How does an antibody grip a surface that mixes long, charged arginines with a tyrosine ring, small polar side chains and stretches of backbone? This site on a transport-associated protein from Pseudomonadota poses that problem across helices, loops and a strand.

Target: MKKTTLLLTLGLAVLTPTLSGCFPAIATGVAATAAVAADRRTAGAVVEDEQLEWKISSAIQKALGDRAHVNVTSYNRIVLLTGEVPDEAAKQRAETLAKQTENVRAVVNELIIAAPSSLASRANDASLTTQVKARLVGNRDVPAHLVKVVTEGGVVYLMGLVTRREGDAATYVARTTSGVKRVVRVFEFISEAEAKRLDHAAKQSQNGR

Starting antibody Fv: VH: QVQLQESGPGLVKPSETLSLTCTVSGFSLSDNPSHWVRQAPGKGLEWLGVIIDENVKLYNTPFTSRLTISVDTSKNQFSLKLSSVTAADTAVYYCARDDEEDFEHWGQGTLVTVSS VL: EIVLTQSPDFQSVTPKEKVTITCRASQSVFRQLHWYQQKPDQSPKLLIKHASELESGIPSRFSGSGSGTDFTLTINSLEAEDAATYYCQQNFSFPPTFGQGTKLEIK

This is the structural model for those sequences.
Amino acid sequence: MKKTTLLLTLGLAVLTPTLSGCFPAIATGVAATAAVAADRRTAGAVVEDEQLEWKISSAIQKALGDRAHVNVTSYNRIVLLTGEVPDEAAKQRAETLAKQTENVRAVVNELIIAAPSSLASRANDASLTTQVKARLVGNRDVPAHLVKVVTEGGVVYLMGLVTRREGDAATYVARTTSGVKRVVRVFEFISEAEAKRLDHAAKQSQNGR
Amino acid sequence: QVQLQESGPGLVKPSETLSLTCTVSGFSLSDNPSHWVRQAPGKGLEWLGVIIDENVKLYNTPFTSRLTISVDTSKNQFSLKLSSVTAADTAVYYCARDDEEDFEHWGQGTLVTVSS
Amino acid sequence: EIVLTQSPDFQSVTPKEKVTITCRASQSVFRQLHWYQQKPDQSPKLLIKHASELESGIPSRFSGSGSGTDFTLTINSLEAEDAATYYCQQNFSFPPTFGQGTKLEIK
């Protein structure tokens, strides 16, 4: 059995409350550099993505209850649904609730029909997310902050506004990380020129602010 | 036991397409990424590309216009096609399994000569 | 892409001597650097993974060290069967790349 090469995880359990949101504390060992300058979304889009995650998660929890485990992730209003639901009707219900939410651009439904995952499975998923992000750190082709990494059942989902080159590099890193079973690309691909424009605009905003 | 075996024609004419198949056993192609690597006579190892799963194939930059990697998971086979070959493509071609960040398992290699 | 530069390209060595081969990466690959041995007409054989982890079945006279950009493969007390070409390889960044190789011959 191949072994996990990077033991960056400390004993911090990634058993956040059912609240989706802004608890990425697992990567506390990553150098806190000025990564904020490179977010290619507008500040409004970042806030809206967080609101969409909360609204959709709340709606799904209300509709499906404890027999479902659904994680909602939004990037530039593209919504990813991962986790477990009891049947196909529940899967379709979750998708409908996401699509009905105002300002959602698209829904990617990766829910599986199964019992909710174990705490051990969720801890393993959190460890894989940390390992993938750690490998992305320092990678010149894909700064870690350009890619949102979600892991469910050993499957890694990649989201972001990236060039083909950046997306290919991130995909390679994720799939070749020990313990990762599959990678699903949920990228919005942009040209190299557009990426440079967005990166420059993000820097100007920070310098003027 | 994990095994990889390359097969295909050993002689290819210039400007034609080189076509090779790697047959794997002891694991499923859906479980591990699988790679193509080549070595020109007397030269070093050159990475060509990888199939990560049936949905994602990545190629080394010089080969993006000429190289196609495909997979048949039901037969546990993945293939390489390299178009418009020249003498510079004469090499031993290896398939290798990605063993969580390293190449522990390799095929025995097959020599492909590009000659009139 | 990350360029791996090995040194020396070639070395002729007396049996039982210590041999050191270096690999320098053009940027940090952390510990994601692996060493392979290739004998004539054979496939590469994994010796060392993750800079310093000896692969199962490889004699303990082989060892690896380093991190970041500078890596070393060491063979303590060289044996005749160690005549081969040695390659370093990184898979930290896409695309994976190999060093140019170091050929060892026995005097």
């Amino acid at each position: 059995m191949k072994k996990t090469t990077l033991l960056l995880t400390l004993g911090l359990a990634v058993l956040t409350p059912t609240l989706s949101g802004c608890f990425p504390a697992i990567a506390t060992g990553v150098a806190a550099t000025a990564a904020v300058a490179a977010d290619r979304r507008t500040a409004g889009a970042v806030v809206e993505d967080e609101q969409l995650e909360w609204k959709i998660s709340s709606a799904i929890q209300k509709a499906l209850g404890d027999r479902a485990h659904v994680n909602v992730t939004s990037y530039n209003r593209i919504v990813l649904l991962t986790g477990e639901v009891p049947d196909e009707a529940a899967k379709q219900r979750a998708e409908t609730l996401a699509k009905q939410t105002e300002n959602v651009r698209a829904v990617v439904n990766e829910l599986i029909i199964a019992a909710p995952s174990s705490l051990a499975s969720r801890a393993n998923d959190a460890s894989l997310t940390t390992q993938v992000k750690a490998r992305l750190v320092g990678n010149r082709d894909v700064p870690a902050h350009l890619v949102k990494v979600v892991t469910e059942g050993g499957v890694v989902y990649l989201m972001g506004l990236v060039t083909r080159r950046e997306g290919d590099a991130a995909t390679y890193v994720a799939r070749t990380t020990s313990g990762v079973k599959r990678v699903v690309r949920v990228f919005e691909f942009i040209s190299e020129a557009e990426a440079k424009r967005l990166d420059h605009a993000a820097k100007q905003s920070q310098n003027g602010r | 036991q994990v095994q990889l075996q390359e097969s295909g024609p050993g002689l290819v004419k210039p400007s034609e397409t080189l076509s090779l198949t790697c047959t794997v056993s002891g694991f499923s192609l859906s479980d591990n990424p699988s790679h193509w690597v080549r070595q020109a006579p007397g030269k070093g190892l050159e990475w060509l590309g990888v199939i990560i799963d049936e949905n994602v194939k990545l190629y080394n930059t010089p080969f993006t216009s000429r190289l196609t990697i495909s997979v048949d998971t039901s037969k546990n086979q993945f293939s390489l096609k390299l178009s418009s070959v020249t003498a510079a493509d004469t090499a031993v071609y290896y398939c290798a399994r990605d063993d969580e960040e390293d190449f522990e398992h390799w095929g025995q290699g097959t020599l492909v000569t590009v000659s009139s | 892409e990350i360029v791996l530069t090995q040194s020396p390209d070639f070395q002729s060595v007396t049996p039982k001597e210590k041999v050191t081969i270096t690999c320098r990466a053009s940027q940090s690959v952390f510990r994601q650097l692996h060493w392979y041995q290739q004998k004539p007409d054979q496939s590469p054989k994994l010796l060392i993974k993750h800079a310093s982890e000896l692969e199962s079945g490889i004699p303990s006279r082989f060892s690896g060290s380093g991190s970041g950009t500078d890596f070393t493969l060491t063979i303590n007390s060289l044996e005749a069967e160690d005549a081969a070409t040695y390659y370093c390889q990184q898979n930290f960044s896409f695309p994976p790349t190999f060093g140019q190789g170091t050929k060892l011959e026995i005097k």

Numbering is sequential along each chain. Binder residues are marked heavy or light, and all others are the target's. Every structure and outcome here is a computed prediction, untested by experiment. Each mutant is compared with the reference, the best design so far.

Is light phenylalanine 94 to proline predicted to be better, worse or a tie?

Result: A tie, so the reference stays. The phenylalanine rests against Ala169 and Tyr172, whereas proline meets Tyr172 and Val173 in a shifted pose. Light Gln27 loses Arg140 and light Pro96 loses Tyr172, but heavy His35 and Val50 reach that tyrosine, perhaps compensating.

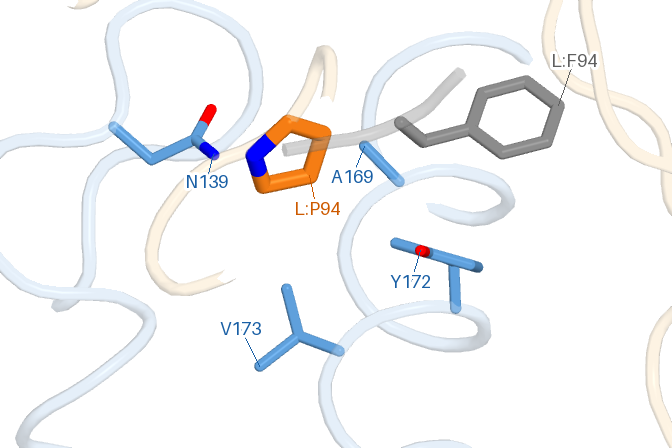
Light phenylalanine 94 (gray) to proline (orange), with the target's Ala169, Tyr172 and Val173 in blue. Here and below, any dashes link polar atoms that lie close in one sampled model; a bond that most other predictions lack is treated as absent in the text.

If you try heavy leucine 58 to valine with light proline 96 to glycine, what do you anticipate?

Result: A steep predicted decline. The leucine contacts Asp168 and Tyr172, and the proline also meets Tyr172. The mutant cannot be placed reliably, possibly because shrinking both strips nonpolar cover from the ring.

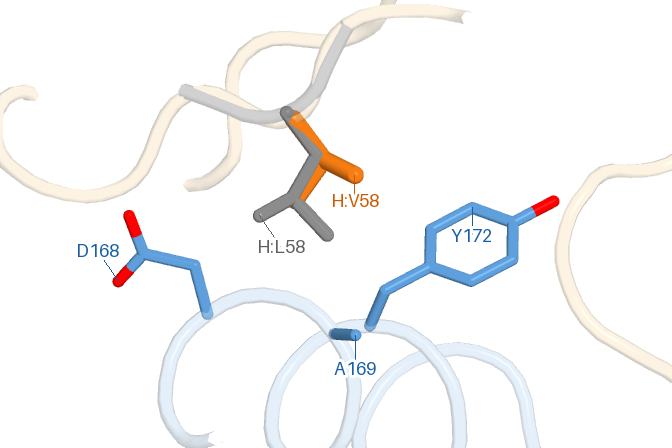
Heavy leucine 58 to valine, overlaid near Asp168 and Tyr172.

Would heavy asparagine 55 to glutamate with heavy glutamate 100 to histidine disrupt binding?

Result: No, predicted binding improves, and this becomes the reference. Heavy 55 has no stable contact either way. Heavy 100 trades a hydrogen bond to Ser178 for light contact with Arg175 through Ser178 and Val180. Histidine may fit that stretch better, but neither substitution is tested alone.

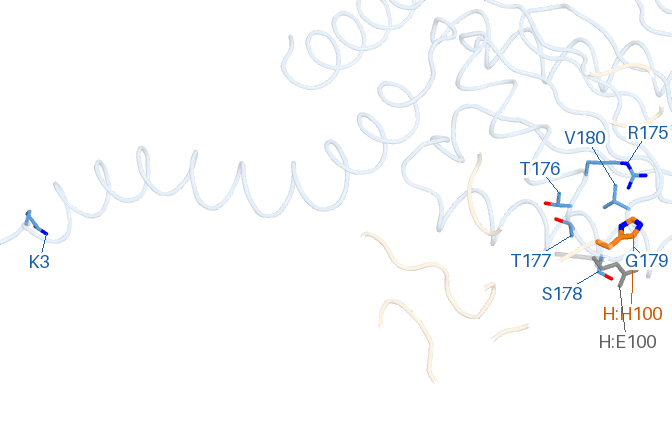
Heavy glutamate 100 to histidine, beside Arg175 through Val180.

What would you expect heavy leucine 58 to phenylalanine to do to binding strength?

Result: It is predicted to weaken it greatly. Leucine lies against Asp168 and Tyr172, while phenylalanine yields no dependable pose. A rigid ring may be the wrong shape here.

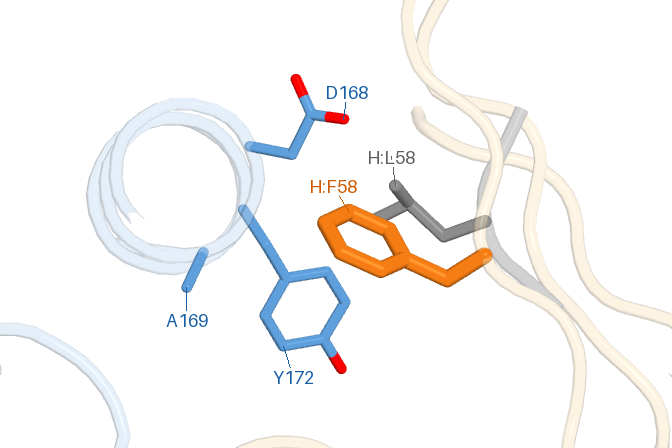
Heavy leucine 58 to phenylalanine, overlaid near Asp168 and Tyr172.

Better, worse or tie for heavy aspartate 53 to serine with light serine 93 to alanine?

Result: Far worse, by prediction. In the reference, heavy Asp53 forms a salt bridge with Arg175, touches Arg182 and hydrogen-bonds to the Val183 backbone, while light Ser93 hydrogen-bonds to Asn139. Removing both carboxylate and hydrogen-bonding hydroxyl plausibly explains why the mutant's placement is uncertain.

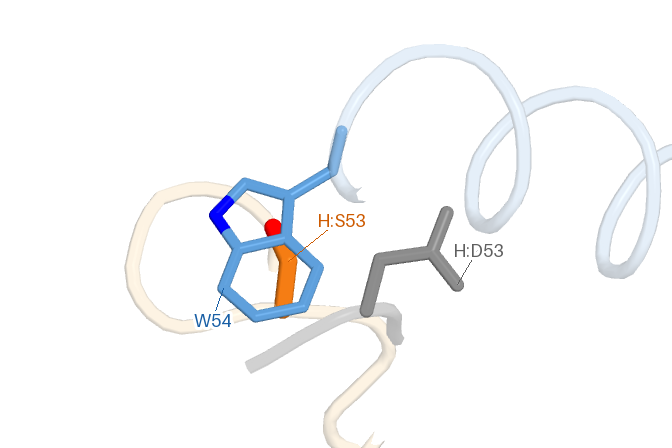
Heavy aspartate 53 to serine, overlaid, with the target's Trp54 drawn.

What do you anticipate from heavy leucine 58 to phenylalanine together with light phenylalanine 30 to asparagine?

Result: A large computed decline. Light Phe30 only grazes Gly138, while heavy Leu58 sits on Asp168 and Tyr172. No trustworthy pose emerges, as with the heavy substitution alone, so we learn little about light 30.

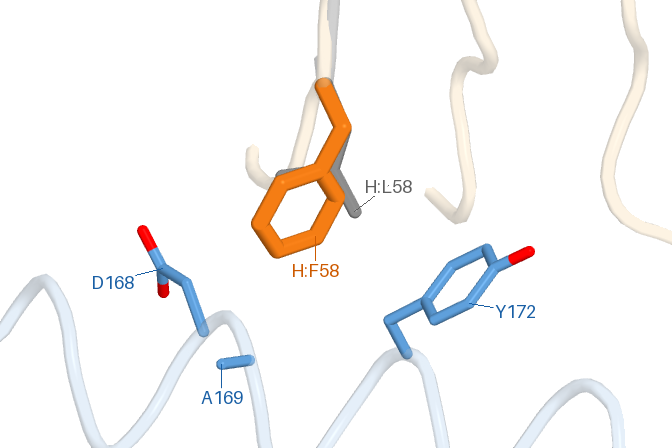
Heavy leucine 58 to phenylalanine, overlaid beside Asp168, Ala169 and Tyr172.

Would light proline 96 to leucine disrupt binding?

Result: Yes, modelled binding weakens. Leucine gives up proline's contact with Tyr172, and the pose moves. Heavy Asp98 gains a hydrogen bond to Tyr172, but heavy Leu58 leaves that ring and heavy Asp53 loses its bonds to Arg175 and Val183. Proline may help seat both chains.

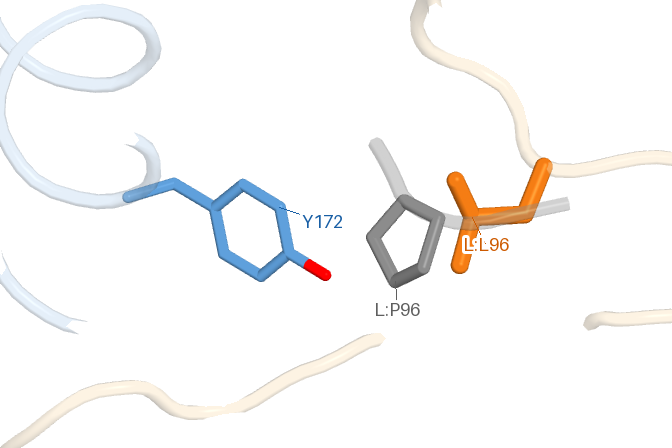
Light proline 96 to leucine, near Tyr172.

What, if anything, should heavy aspartate 98 to leucine with light phenylalanine 92 to methionine do to binding?

Result: The expected effect is weakening. Heavy 98 loses a faint contact with Thr176. Light Met92 still touches Arg135 but lacks phenylalanine's backbone hydrogen bond to it and its contact with Gly138. Hydrogen bonds from heavy Asp53 to Val183 and light Ser93 to Asn139 also vanish, so the cost may be widely spread.

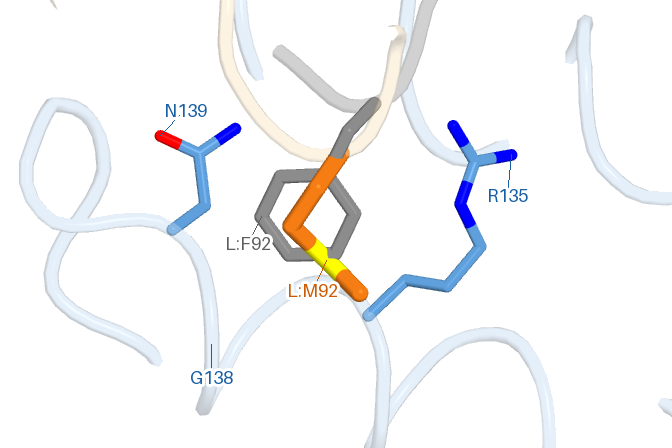
Light phenylalanine 92 to methionine, with Arg135, Gly138 and Asn139.

How would you tag heavy glutamate 101 to glycine: better, worse or tie?

Result: Better in the prediction, and it becomes the reference. Glutamate skims Thr176 and Ser178, and glycine skims only Thr176, which does not explain the gain. Greater flexibility or the lost charge might help neighboring heavy His100 settle.

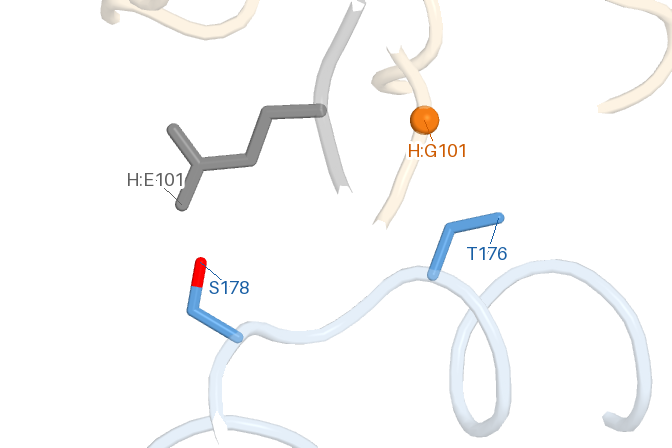
Heavy glutamate 101 to glycine, near Thr176 and Ser178.

Suppose you try light asparagine 91 to methionine with light serine 93 to leucine: what follows?

Result: A sharp predicted decline. Light 91 keeps its backbone bond to Arg135, but leaves Tyr172 and touches Thr176 without hydrogen-bonding. Light 93 exchanges its bond to Asn139 for contact with Gly138, and heavy Asp53 loses Arg182 and Val183. Greasy side chains seem ill suited to these polar partners.

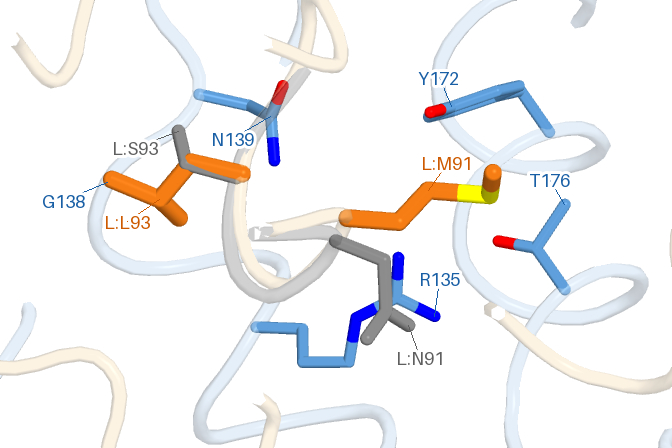
Light asparagine 91 to methionine and serine 93 to leucine, overlaid near Arg135, Asn139 and Thr176.

Would heavy aspartate 53 to isoleucine with heavy histidine 100 to tyrosine disrupt binding?

Result: Yes, predicted binding suffers badly. Isoleucine holds none of aspartate's contacts with Arg175, Arg182 and Val183. Tyrosine still lies against Thr177 and Ser178, but lacks the hydrogen bond that histidine now makes to the Val180 backbone. Either loss could matter.

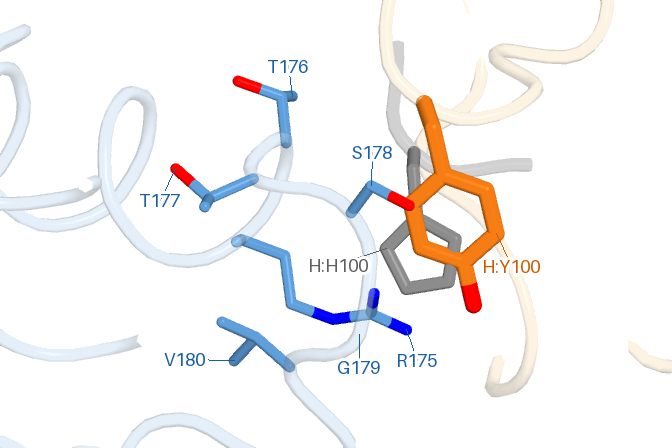
Heavy histidine 100 to tyrosine, with Thr177, Ser178 and Val180.

What do you expect of heavy isoleucine 52 to tryptophan with heavy aspartate 53 to methionine?

Result: Much weaker modelled binding. Tryptophan extends isoleucine's contact with Arg175 to Thr171 and Val183, but methionine merely brushes Arg185, and light Phe94 leaves Ala169 and Tyr172. Added bulk apparently cannot replace aspartate's polar bonds, even with a new salt bridge from heavy Glu55 to Arg185.

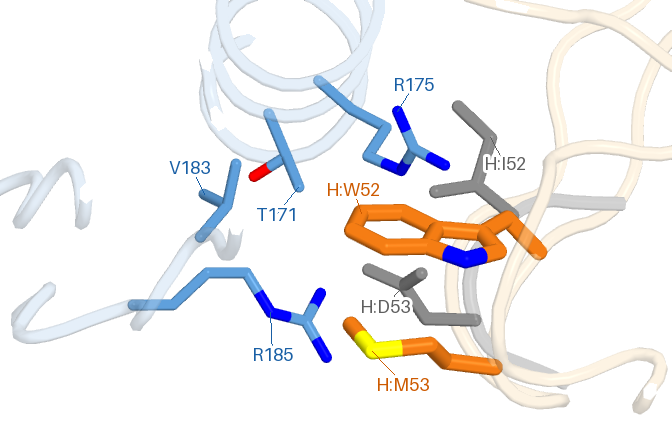
Heavy isoleucine 52 to tryptophan and aspartate 53 to methionine, overlaid near Thr171, Arg175, Val183 and Arg185.

Is heavy valine 56 to leucine with light serine 93 to tyrosine better, worse or a tie?

Result: Worse, as computed. Heavy 56 meets Arg185 either way. Tyrosine leans on Gly138 and Asn139 without serine's hydrogen bond, and heavy Asp53 slips off Arg182. The missing bond is a plausible cause, though not isolated.

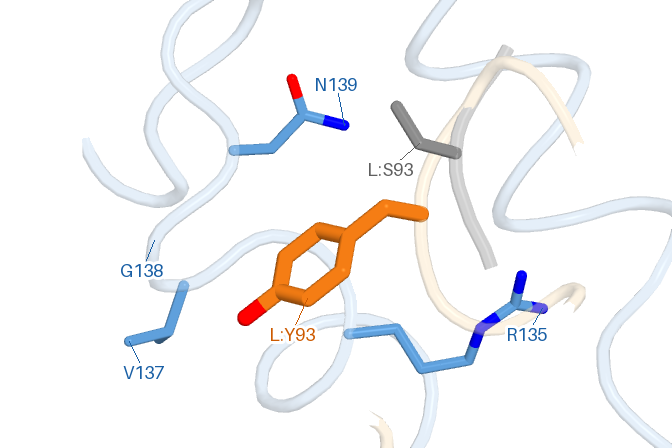
Light serine 93 to tyrosine, beside Gly138 and Asn139.

If you try light glutamine 32 to asparagine with light asparagine 91 to serine, what do you anticipate?

Result: A predicted improvement, and both are carried forward. Light 32 stays in marginal contact with Arg135. Light Ser91 keeps the backbone bond to Arg135 while surrendering Tyr172 and the hydrogen bond to Thr176. That Thr176 bond therefore looks dispensable, but the contacts leave the gain unexplained.

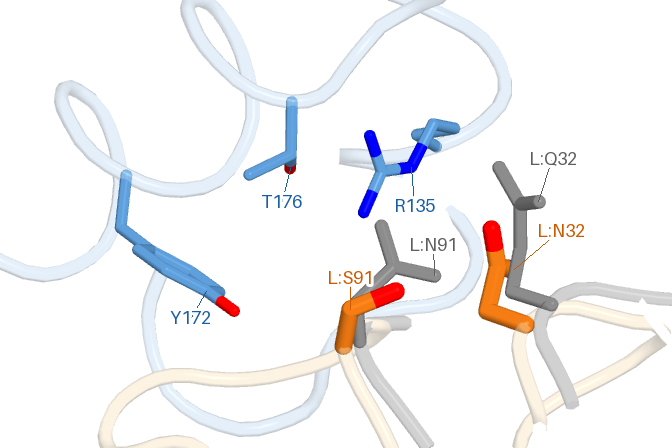
Light asparagine 91 to serine and glutamine 32 to asparagine, with Arg135, Tyr172 and Thr176.

Would heavy proline 33 to isoleucine with light phenylalanine 94 to proline disrupt binding?

Result: Yes, computed binding falls. Heavy 33 still meets Arg175, and light 94 still meets Ala169 and Tyr172. Despite some new contacts elsewhere, heavy Asp53 loses Arg182 and its bond to Val183, suggesting an indirect cost. The light substitution ties alone, but on an earlier reference, so blame remains uncertain.

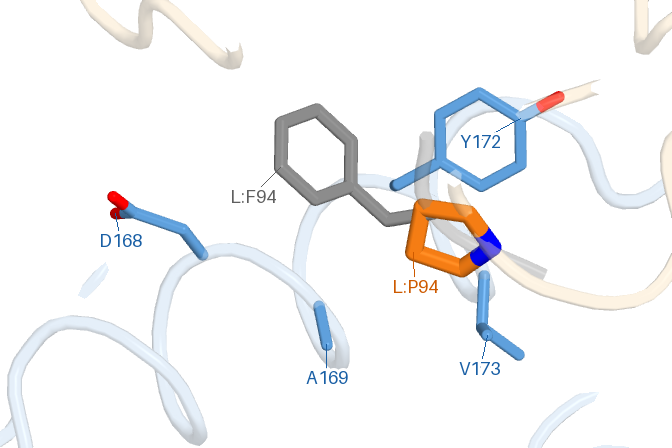
Light phenylalanine 94 to proline, near Ala169 and Tyr172.

The best design combines heavy Glu55, His100 and Gly101 with light Asn32 and Ser91, and is predicted to bind far better than the start.

Its sequence: VH: QVQLQESGPGLVKPSETLSLTCTVSGFSLSDNPSHWVRQAPGKGLEWLGVIIDEEVKLYNTPFTSRLTISVDTSKNQFSLKLSSVTAADTAVYYCARDDHGDFEHWGQGTLVTVSS VL: EIVLTQSPDFQSVTPKEKVTITCRASQSVFRNLHWYQQKPDQSPKLLIKHASELESGIPSRFSGSGSGTDFTLTINSLEAEDAATYYCQQSFSFPPTFGQGTKLEIK

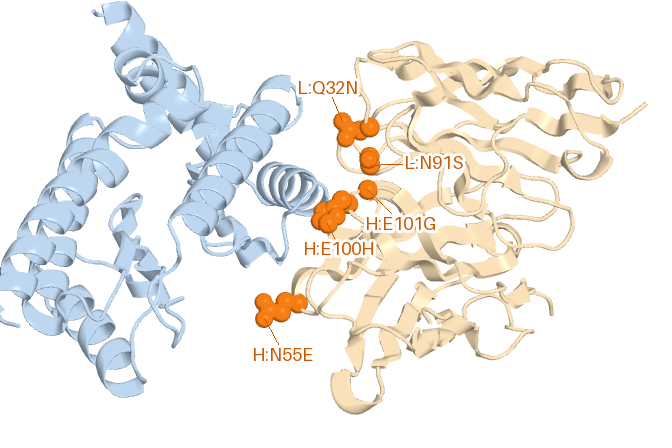
The final complex, with the target pale blue, the binder pale orange and the substituted side chains as orange spheres.

What, then, does this target want? The predictions favor well-placed polar groups: aspartate at heavy 53 for Arg175 and the Val183 backbone, histidine at heavy 100 for the Val180 backbone, and serine at light 93 for Asn139. They favor glycine at heavy 101, and a small serine at light 91 beside light Phe92, with both backbones holding Arg135. Light Gln27 bonds to Arg140.

They also favor closely fitted nonpolar side chains: heavy Pro33 and Ile52 along Arg175, heavy Val56 on Arg185, heavy Leu58 by Asp168, and light Phe94 and Pro96 around Tyr172. They disfavor phenylalanine at heavy 58, leucine at light 96, and combinations that trade the hydrogen bonds of heavy 53 or light 93 for bulk.